# Designing a minibinder for the exposed strand of a HicB family antitoxin

A protein that binds the edge of a β-strand must replace the water around its backbone with hydrogen bonds of its own, while accommodating the side chains on either side. On this HicB family antitoxin from Alphaproteobacteria, those side chains mix hydrophobic and aromatic groups with many carboxylates. The design studied here is an 85-residue minibinder that meets the site mainly with a strand and a helix.

Target sequence: MAKKAPSRRNDVDAGAYAATILPLPASEGGGYMASAVELPGCVATGETEAETLEELRDAIRSWVKTAREFGDEVPPPASKHRYSGKFVVRVPTSLHRSLALRAGAEGVSLNQLVSTLLSGSVAASLNTRRKRKAA

Starting binder: ENPRRIVLRLKRKDGSSQRIRLRFEPSDEDGKLYKIKVEVPEELANRAIRVLKIALAQMGLVIEEVVKVDKADGRVSLTLYFRRQ

Predicted structure:
């Protein structure tokens, strides 16, 4: 059974995009809503979490198709984006000082300390299945 | 500025889906008031308003007013007025 899309325009794997899902209070209409993190304005609703996620996948495909039809850039899924691992941030001078002092006290570079702290925070928030990248 | 878009799939209680696609070009004009208009089933009006508010907020836009007008066949017309944060 061939469920392949006929086009090879690198149609996106909708499941690779990050999703947020939350219930809506009855006073705000009830049900669930989901949003594609990388695709602003890409949203779906449903009566259950599973239904809402399936609706979101259809919304993702429509968002990407429409963007391509207008020649707009399509953000890649965070998991598929080629990242160099290098970026620049501007932080308060007091935070910079605190990080430098802690790195010295721990005997690690500033870069290593920051990388460790960021990894911990991201894992606690969004890393629910990152080490299960068997898919 | 790049155009903004909303793609919303709104699931009805009977299992069918309504797809809402909106595209607009924001302006640098100070205080410009934008509007979008959608039709939805009455029972989904509050849900649609909440979801659209969140989608607009993702793009730095804040709703100032929602006008709801009842239509035939149990549908409502929603007009959302919004502007840049």
């Amino acid at each position: 059974m061939a469920k392949k899309a006929p086009s090879r325009r690198n149609d996106v794997d909708a499941g690779a995009y990050a999703a947020t899902i939350l219930p809506l209070p009855a006073s705000e209409g009830g049900g669930y809503m989901a949003s594609a993190v990388e695709l602003p304005g890409c949203v779906a609703t449903g009566e259950t979490e599973a239904e809402t996620l399936e609706e979101l996948r259809d919304a993702i495909r429509s968002w990407v198709k429409t963007a391509r039809e207008f020649g707009d850039e399509v953000p890649p899924p965070a998991s598929k984006h080629r990242y160099s691992g290098k970026f620049v941030v501007r932080v308060p001078t007091s935070l910079h000082r605190s990080l430098a002092l802690r790195a010295g006290a721990e005997g690690v570079s500033l870069n290593q300390l920051v990388s460790t702290l960021l990894s911990g925070s991201v894992a606690a928030s969004l890393n629910t299945r990152r080490k299960r990248k068997a898919a | 500025e790049n155009p903004r878009r909303i793609v919303l799939r709104l699931k009805r209680k009977d299992g069918s889906s309504q797809r809402i696609r909106l595209r607009f070009e924001p302006s640098d004009e100070d205080g410009k008031l934008y509007k979008i208009k959608v039709e939805v089933p009455e029972e989904l009006a509050n849900r649609a308003i909440r979801v659209l508010k969140i989608a607009l907020a993702q793009m730095g836009l804040v709703i100032e007013e929602v006008v709801k007008v009842d239509k035939a066949d149990g549908r409502v017309s929603l007009t959302l007025y919004f502007r840049r944060q």

All structures and effects on binding are computational predictions, and none has been measured. Each variant is built on the best design so far and compared with it, and its mutations are carried forward only if it improves on that design.

## 1. Position 8

Mutating leucine 8 to arginine should make binding much weaker. The binder's Leu8, on its first strand, rests against target Val43 and Ala44. Arginine keeps only the Val43 contact, and neighbouring Leu10 loses target Thr45. A long, charged side chain probably fits poorly so close to the paired backbones.

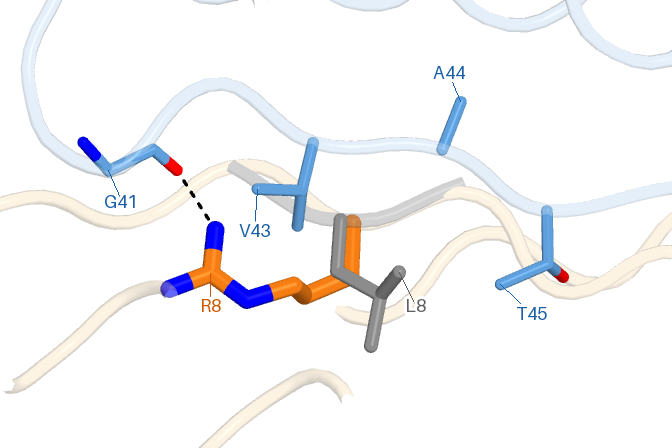
Leucine 8 to arginine near target Val43, Ala44 and Thr45, with the old side chain gray, the new one orange and target residues blue. These views use one predicted model apiece and draw its polar contacts as dashes; the text goes by what most predictions agree on, which may be fewer bonds.

## 2. Positions 6, 8, 47 and 54

For isoleucine 6 to alanine, leucine 8 to glycine, arginine 47 to methionine and isoleucine 54 to asparagine, the prediction is that binding goes down. Position 6 remains marginal, while Gly8 only grazes the target. On the binder's helix, Met47 keeps arginine's packing but loses its hydrogen bonds and its salt bridge to target Glu47; Asn54 gains a hydrogen bond to target Ser35. Glycine may loosen the strand, but the effects cannot be separated.

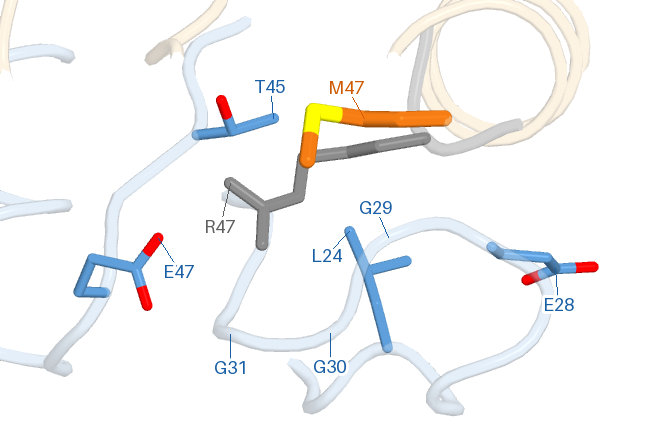
Arginine 47 to methionine near target Leu24, Gly29, Thr45 and Glu47.

## 3. Position 9

The next variant, arginine 9 to glutamate, registers no predicted change from the best design so far. Salt bridges to target Glu55 and Asp58 disappear, and a negative charge now lies near Glu55. The backbone hydrogen bonds to target Val43 and Thr45 survive, which suggests that strand pairing matters more here than charge.

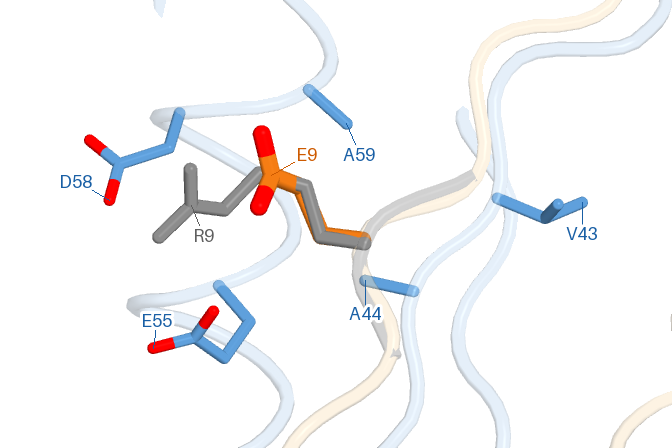
Arginine 9 to glutamate near target Val43, Glu55 and Asp58.

## 4. Position 3

Versus the best design so far, proline 3 to serine is predicted to bind equally well. Both residues merely brush target Asp72 from the binder's N-terminal loop, so little is at stake in the exchange.

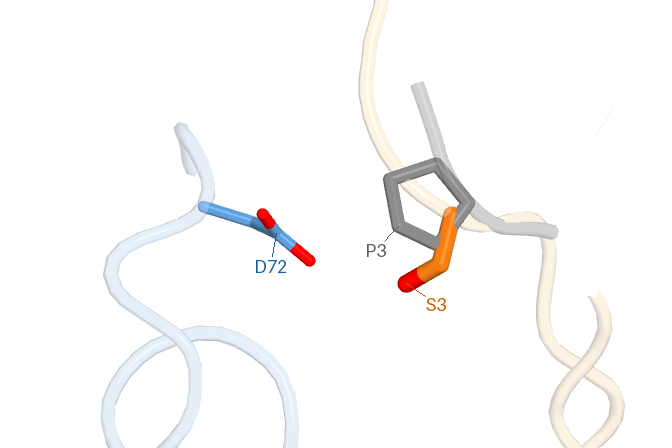
Proline 3 to serine beside target Asp72.

## 5. Positions 9, 11, 13 and 17

As for arginine 9 to phenylalanine, lysine 11 to arginine, lysine 13 to isoleucine and serine 17 to arginine, the modelled binder ends up binding worse. Phe9 preserves strand pairing but has no salt bridges. Arg11 loses lysine's contacts with target Glu51 and Glu55, and Ile13 makes no lasting contact. Arg17 forms salt bridges to target Glu55 and Asp58, apparently without compensating. Since position 9 tolerates charge reversal, its lost charge alone is an unlikely explanation.

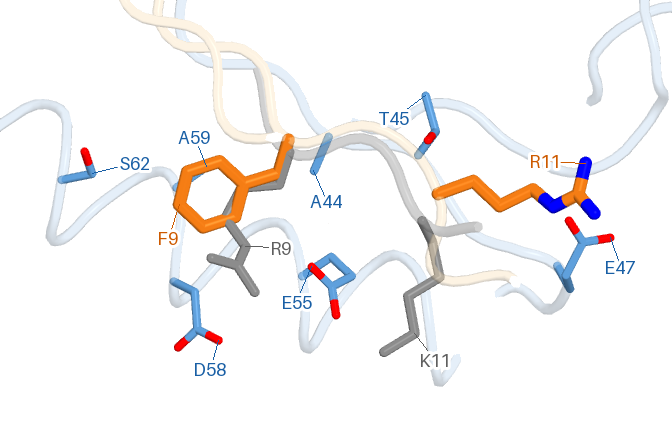
Arginine 9 to phenylalanine and lysine 11 to arginine near target Thr45, Glu55, Asp58 and Ser62.

## 6. Positions 3, 5, 13 and 50

Together, proline 3 to leucine, arginine 5 to proline, lysine 13 to glutamine and arginine 50 to lysine are expected to weaken binding greatly. The binder's Arg5 lies across target Trp63, Thr66 and Ala67 and pairs with Asp72. Proline reaches only Thr66 and Phe70, and also suits strands poorly. It is the likeliest cause, since positions 3 and 13 lose only faint contacts and Lys50 keeps the salt bridge to target Glu28.

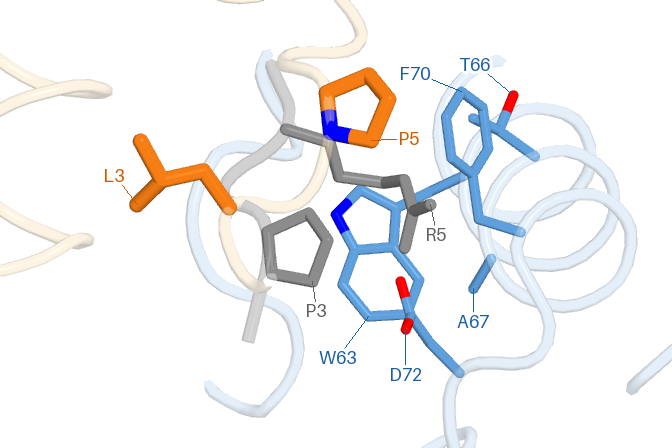
Arginine 5 to proline and proline 3 to leucine near target Trp63, Thr66, Phe70 and Asp72.

## 7. Positions 7, 47, 50 and 55

Introducing valine 7 to methionine, arginine 47 to threonine, arginine 50 to asparagine and alanine 55 to arginine should make binding far weaker. The complex cannot be placed reliably, so the new contacts are unknown. Originally, Val7 sits against target Ala59 and Trp63, Ala55 against target Val43, and both arginines form salt bridges. Crowding and lost charge pairing are both plausible causes.

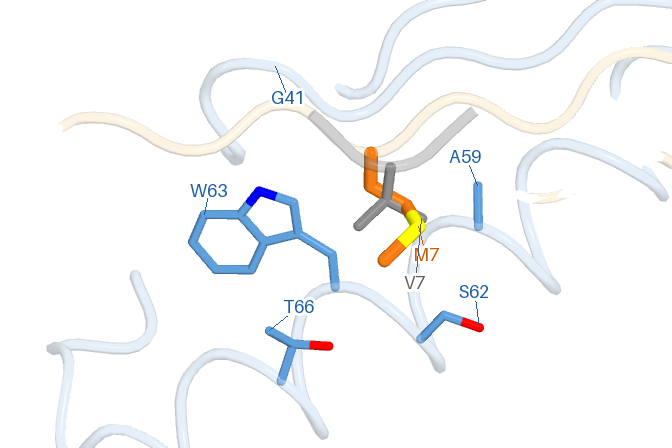
Valine 7 to methionine near target Gly41, Ala59 and Trp63.

## 8. Position 8

For leucine 8 to alanine, the computed verdict is that binding goes up. Alanine itself makes less contact, only skimming target Val43. However, the binder's Lys11 now pairs backbone to backbone with target Thr45, while Ala55 and Gln58 on its helix meet target Gly41 and Pro40, respectively. Removing bulk may let the two proteins settle together more favorably. Ala8 is carried forward.

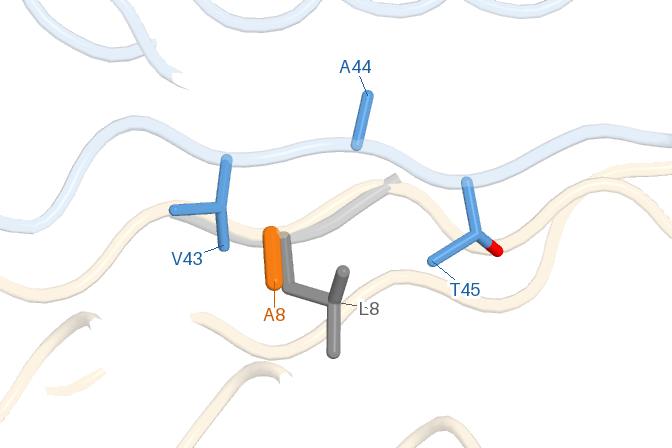
Leucine 8 to alanine near target Val43, Ala44 and Thr45.

## 9. Position 5

Arginine 5 to valine registers as a predicted regression from the best design so far. Valine still touches target Trp63 and Thr66, but loses Ala67, the hydrogen bond to Thr66 and the salt bridge to Asp72. New polar contacts from the binder's Arg21 do not make up the difference. This single mutation suggests that the position benefits from arginine's reach, its charge or both.

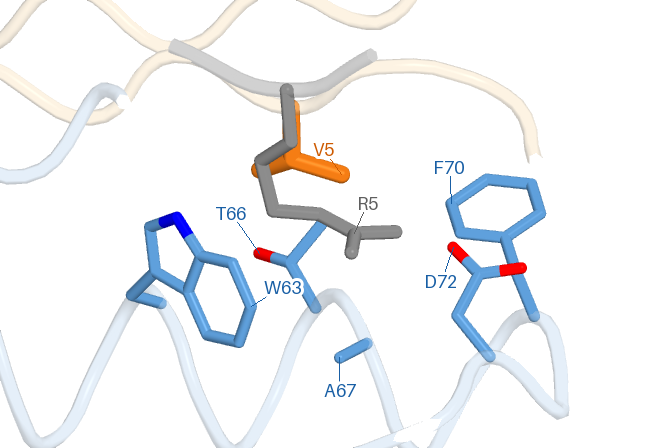
Arginine 5 to valine near target Trp63, Thr66, Ala67 and Asp72.

## 10. Positions 5, 8, 35 and 57

Against the best design so far, arginine 5 to leucine, alanine 8 to methionine, lysine 35 to arginine and alanine 57 to glycine give a variant predicted to bind worse. Leu5 covers target Trp63, Thr66 and Ala67 but cannot form the Asp72 salt bridge. Met8 restores bulk, and the Lys11 pairing and Ala55 contact gained with alanine vanish. Either could be responsible. Positions 35 and 57 make no stable target contact, although glycine could destabilize the helix.

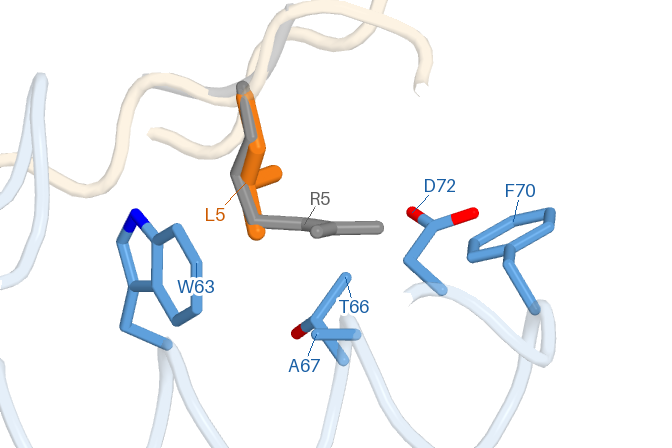
Arginine 5 to leucine near target Trp63, Thr66, Ala67 and Asp72.

## 11. Positions 2, 7, 21 and 58

With asparagine 2 to phenylalanine, valine 7 to serine, arginine 21 to tyrosine and glutamine 58 to glycine, the modelled binder ends up binding less well. Ser7 retains strand pairing but puts a hydroxyl into a largely nonpolar contact with target Ala59 and Trp63. Gly58 forfeits glutamine's hydrogen bonds to target Ser35 and Gly41. These losses probably outweigh Tyr21's contact with target Thr66, while Phe2 finds no partner.

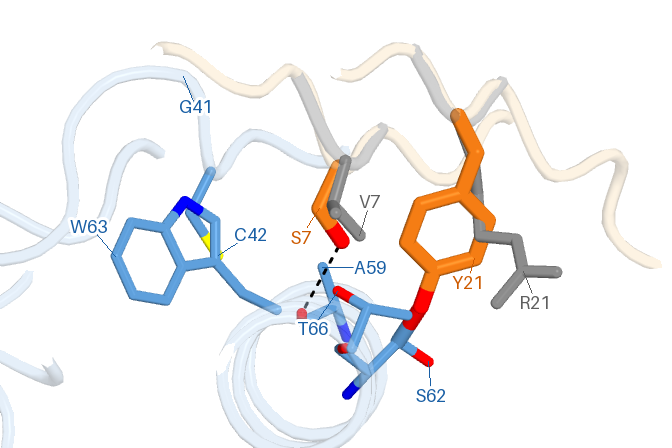
Valine 7 to serine and arginine 21 to tyrosine near target Ala59, Trp63 and Thr66.

## 12. Positions 2, 3, 8 and 46

Asparagine 2 to isoleucine, proline 3 to tyrosine, alanine 8 to aspartate and asparagine 46 to lysine are jointly expected to weaken binding sharply. Ile2 is disengaged, Tyr3 shifts from target Asp72 to Phe70, and Lys46 touches target Glu28 as asparagine does. Asp8 sets a carboxylate against hydrophobic target Val43 and may disturb the strand: the binder's Val7 loses its backbone bond to target Gly41, and Arg5 its salt bridge.

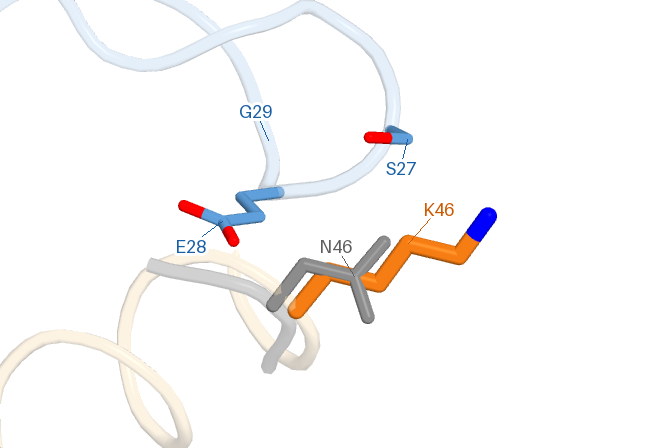
Asparagine 46 to lysine near target Ser27, Glu28 and Gly29.

## 13. Positions 8, 21, 55 and 58

Combining alanine 8 to valine, arginine 21 to glutamine, alanine 55 to histidine and glutamine 58 to lysine should make binding much weaker. Val8 adds bulk without gaining contact, and Gln21 hydrogen-bonds to target Thr66. His55 bonds to target Ser35, while Lys58 loses glutamine's hold on target Ser35, Pro40 and Gly41. Larger residues may crowd this corner, though no mutation is isolated.

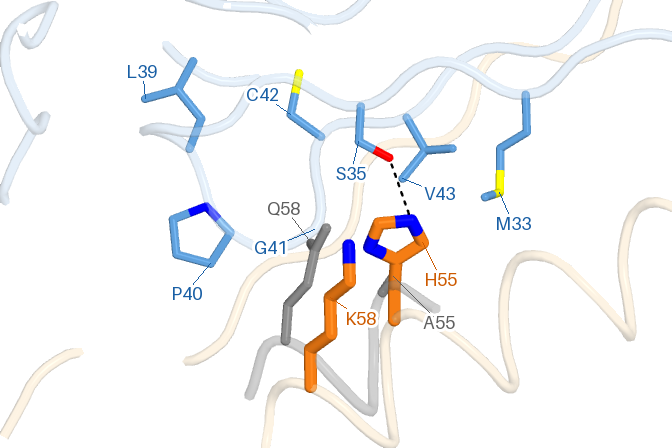
Glutamine 58 to lysine and alanine 55 to histidine near target Ser35, Pro40, Gly41 and Val43.

## 14. Positions 17, 47, 54 and 58

For serine 17 to threonine, arginine 47 to methionine, isoleucine 54 to glutamine and glutamine 58 to glutamate, the prediction is that binding rises. Thr17 loses the hydrogen bond to target Glu55. Met47 gives up arginine's polar contacts and lies against target Leu24, Gly29 and Thr45, a patch that plausibly suits a flexible, nonpolar chain. Gln54 stays on target Met33, and Glu58 preserves glutamine's contacts. The contacts do not clearly explain the gain, and Met47 also appears in the unfavorable variant 2. All four mutations are carried forward.

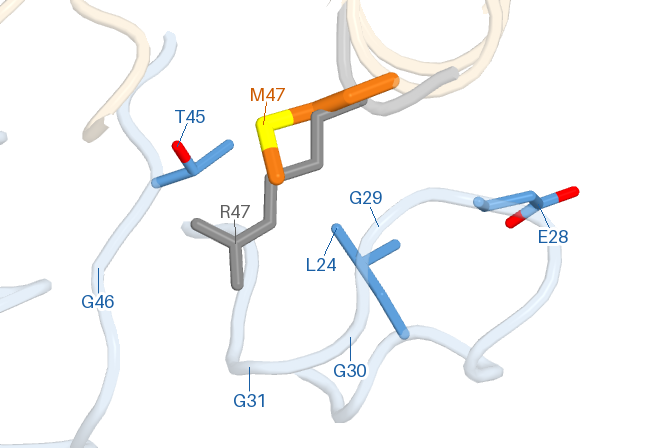
Arginine 47 to methionine near target Leu24, Gly29 and Thr45.

## 15. Position 3

Proline 3 to tyrosine registers no predicted change from the best design so far. Proline's contact with target Asp72 is lost and tyrosine finds no replacement. As with serine, this loop position appears to contribute little.

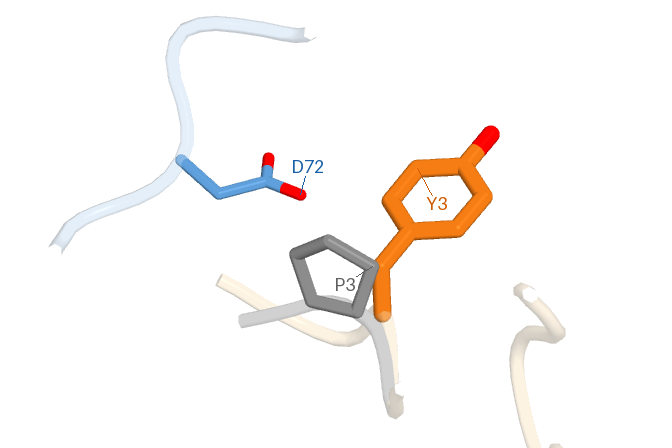
Proline 3 to tyrosine beside target Asp72.

## 16. Positions 7, 21, 47 and 58

Relative to the best design so far, valine 7 to glutamine, arginine 21 to serine, methionine 47 to tyrosine and glutamate 58 to alanine give a variant predicted to bind far worse. Gln7 loses target Ala59, and Ser21 has no steady partner. Tyr47 gains hydrogen bonds to the backbone of target Gly29 and Gly30 but leaves Thr45. Ala58 cannot bond to target Ser35 or Gly41. The shared losses at positions 7 and 58 with variant 11 cast suspicion on those two.

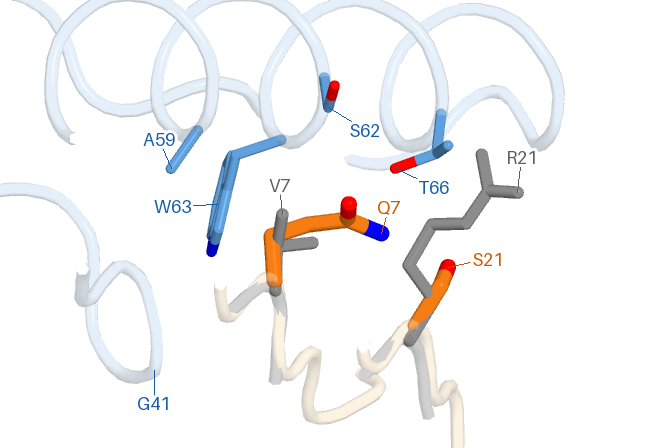
Valine 7 to glutamine and arginine 21 to serine near target Ala59, Ser62, Trp63 and Thr66.

## 17. Position 8

As for alanine 8 to serine, the modelled binder ends up binding about as well as before. Serine keeps the contact with target Val43, suggesting that small size matters more here than strict hydrophobicity.

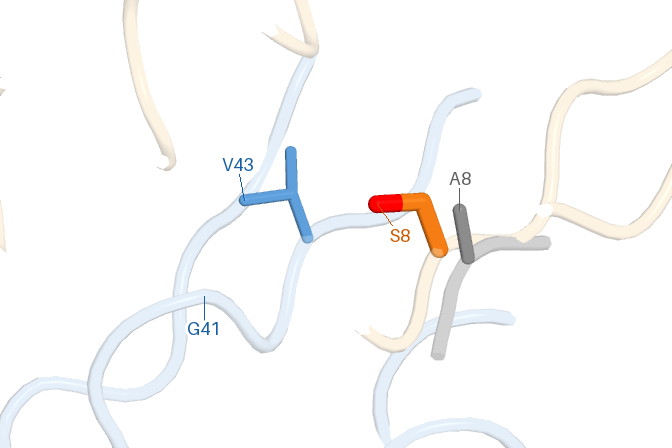
Alanine 8 to serine near target Gly41 and Val43.

## 18. Position 21

Arginine 21 to glutamate is expected to leave binding as it is. From the binder's second strand, arginine only grazes target Ser62, and glutamate only grazes Ser62 and Thr66. The position seems too peripheral for its charge to matter.

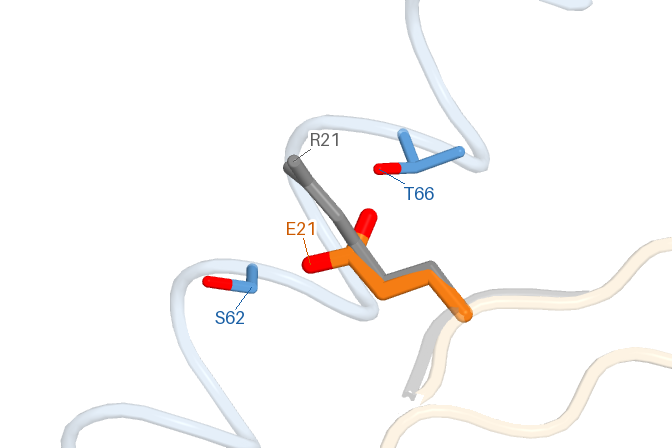
Arginine 21 to glutamate near target Ser62 and Thr66.

## 19. Positions 5, 9, 47 and 55

Introducing arginine 5 to glutamate, arginine 9 to phenylalanine, methionine 47 to isoleucine and alanine 55 to glycine should make binding far weaker. Glu5 loses target Trp63, Ala67 and Asp72, keeping only Thr66. Phe9 drops its salt bridges, Ile47 loses target Gly29, and Gly55 retains only faint contact. The change at position 5 fits the earlier valine result, but the others may contribute.

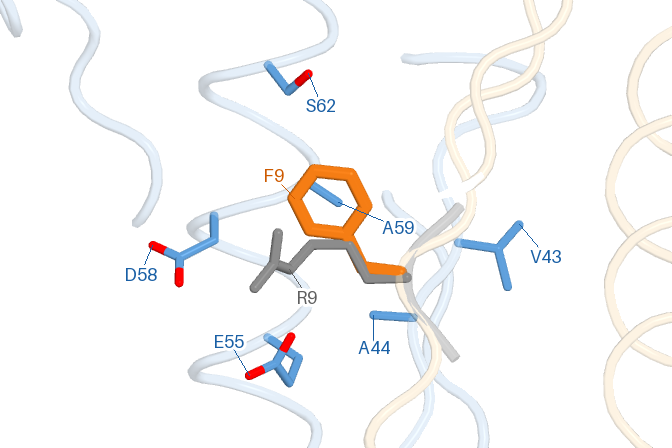
Arginine 9 to phenylalanine near target Glu55, Asp58, Ala59 and Ser62.

## What the predictions favor

The best design overall is variant 14, which carries Ala8, Thr17, Met47, Gln54 and Glu58. It is predicted to bind far better than the starting design, through a confidently modelled interface.

Final binder: ENPRRIVARLKRKDGSTQRIRLRFEPSDEDGKLYKIKVEVPEELANMAIRVLKQALAEMGLVIEEVVKVDKADGRVSLTLYFRRQ

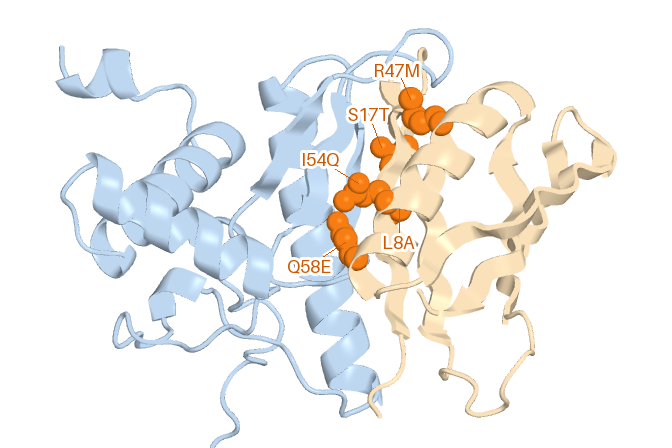
The final complex, with the target pale blue, the binder pale orange and side chains that differ from the start as orange spheres.

The predictions favor a binder strand whose residues 7 and 9 pair with the backbone of target Gly41, Val43 and Thr45. Single mutations support a small residue at position 8, alanine or serine, and arginine at position 5, spanning target Trp63 to Asp72. Binder positions 3 and 21 tolerate change, and position 9 accepts a reversed charge.

Evidence from combined mutations is less certain. It favors valine at binder position 7 against target Ala59 and Trp63, and lysine at 11 beside target Glu55. On the helix it favors alanine at 55, and glutamine or glutamate at 58 to bond with target Ser35 and Gly41. Methionine at 47 and glutamine at 54 belong to the best combination, without individual credit.

The predictions disfavor bulk or charge at position 8, shortening Arg5 and removing the hydrogen bonds at 58. Although the site is acidic, they give no general reward for positive charge, and appear to favor a close fit along the paired strand.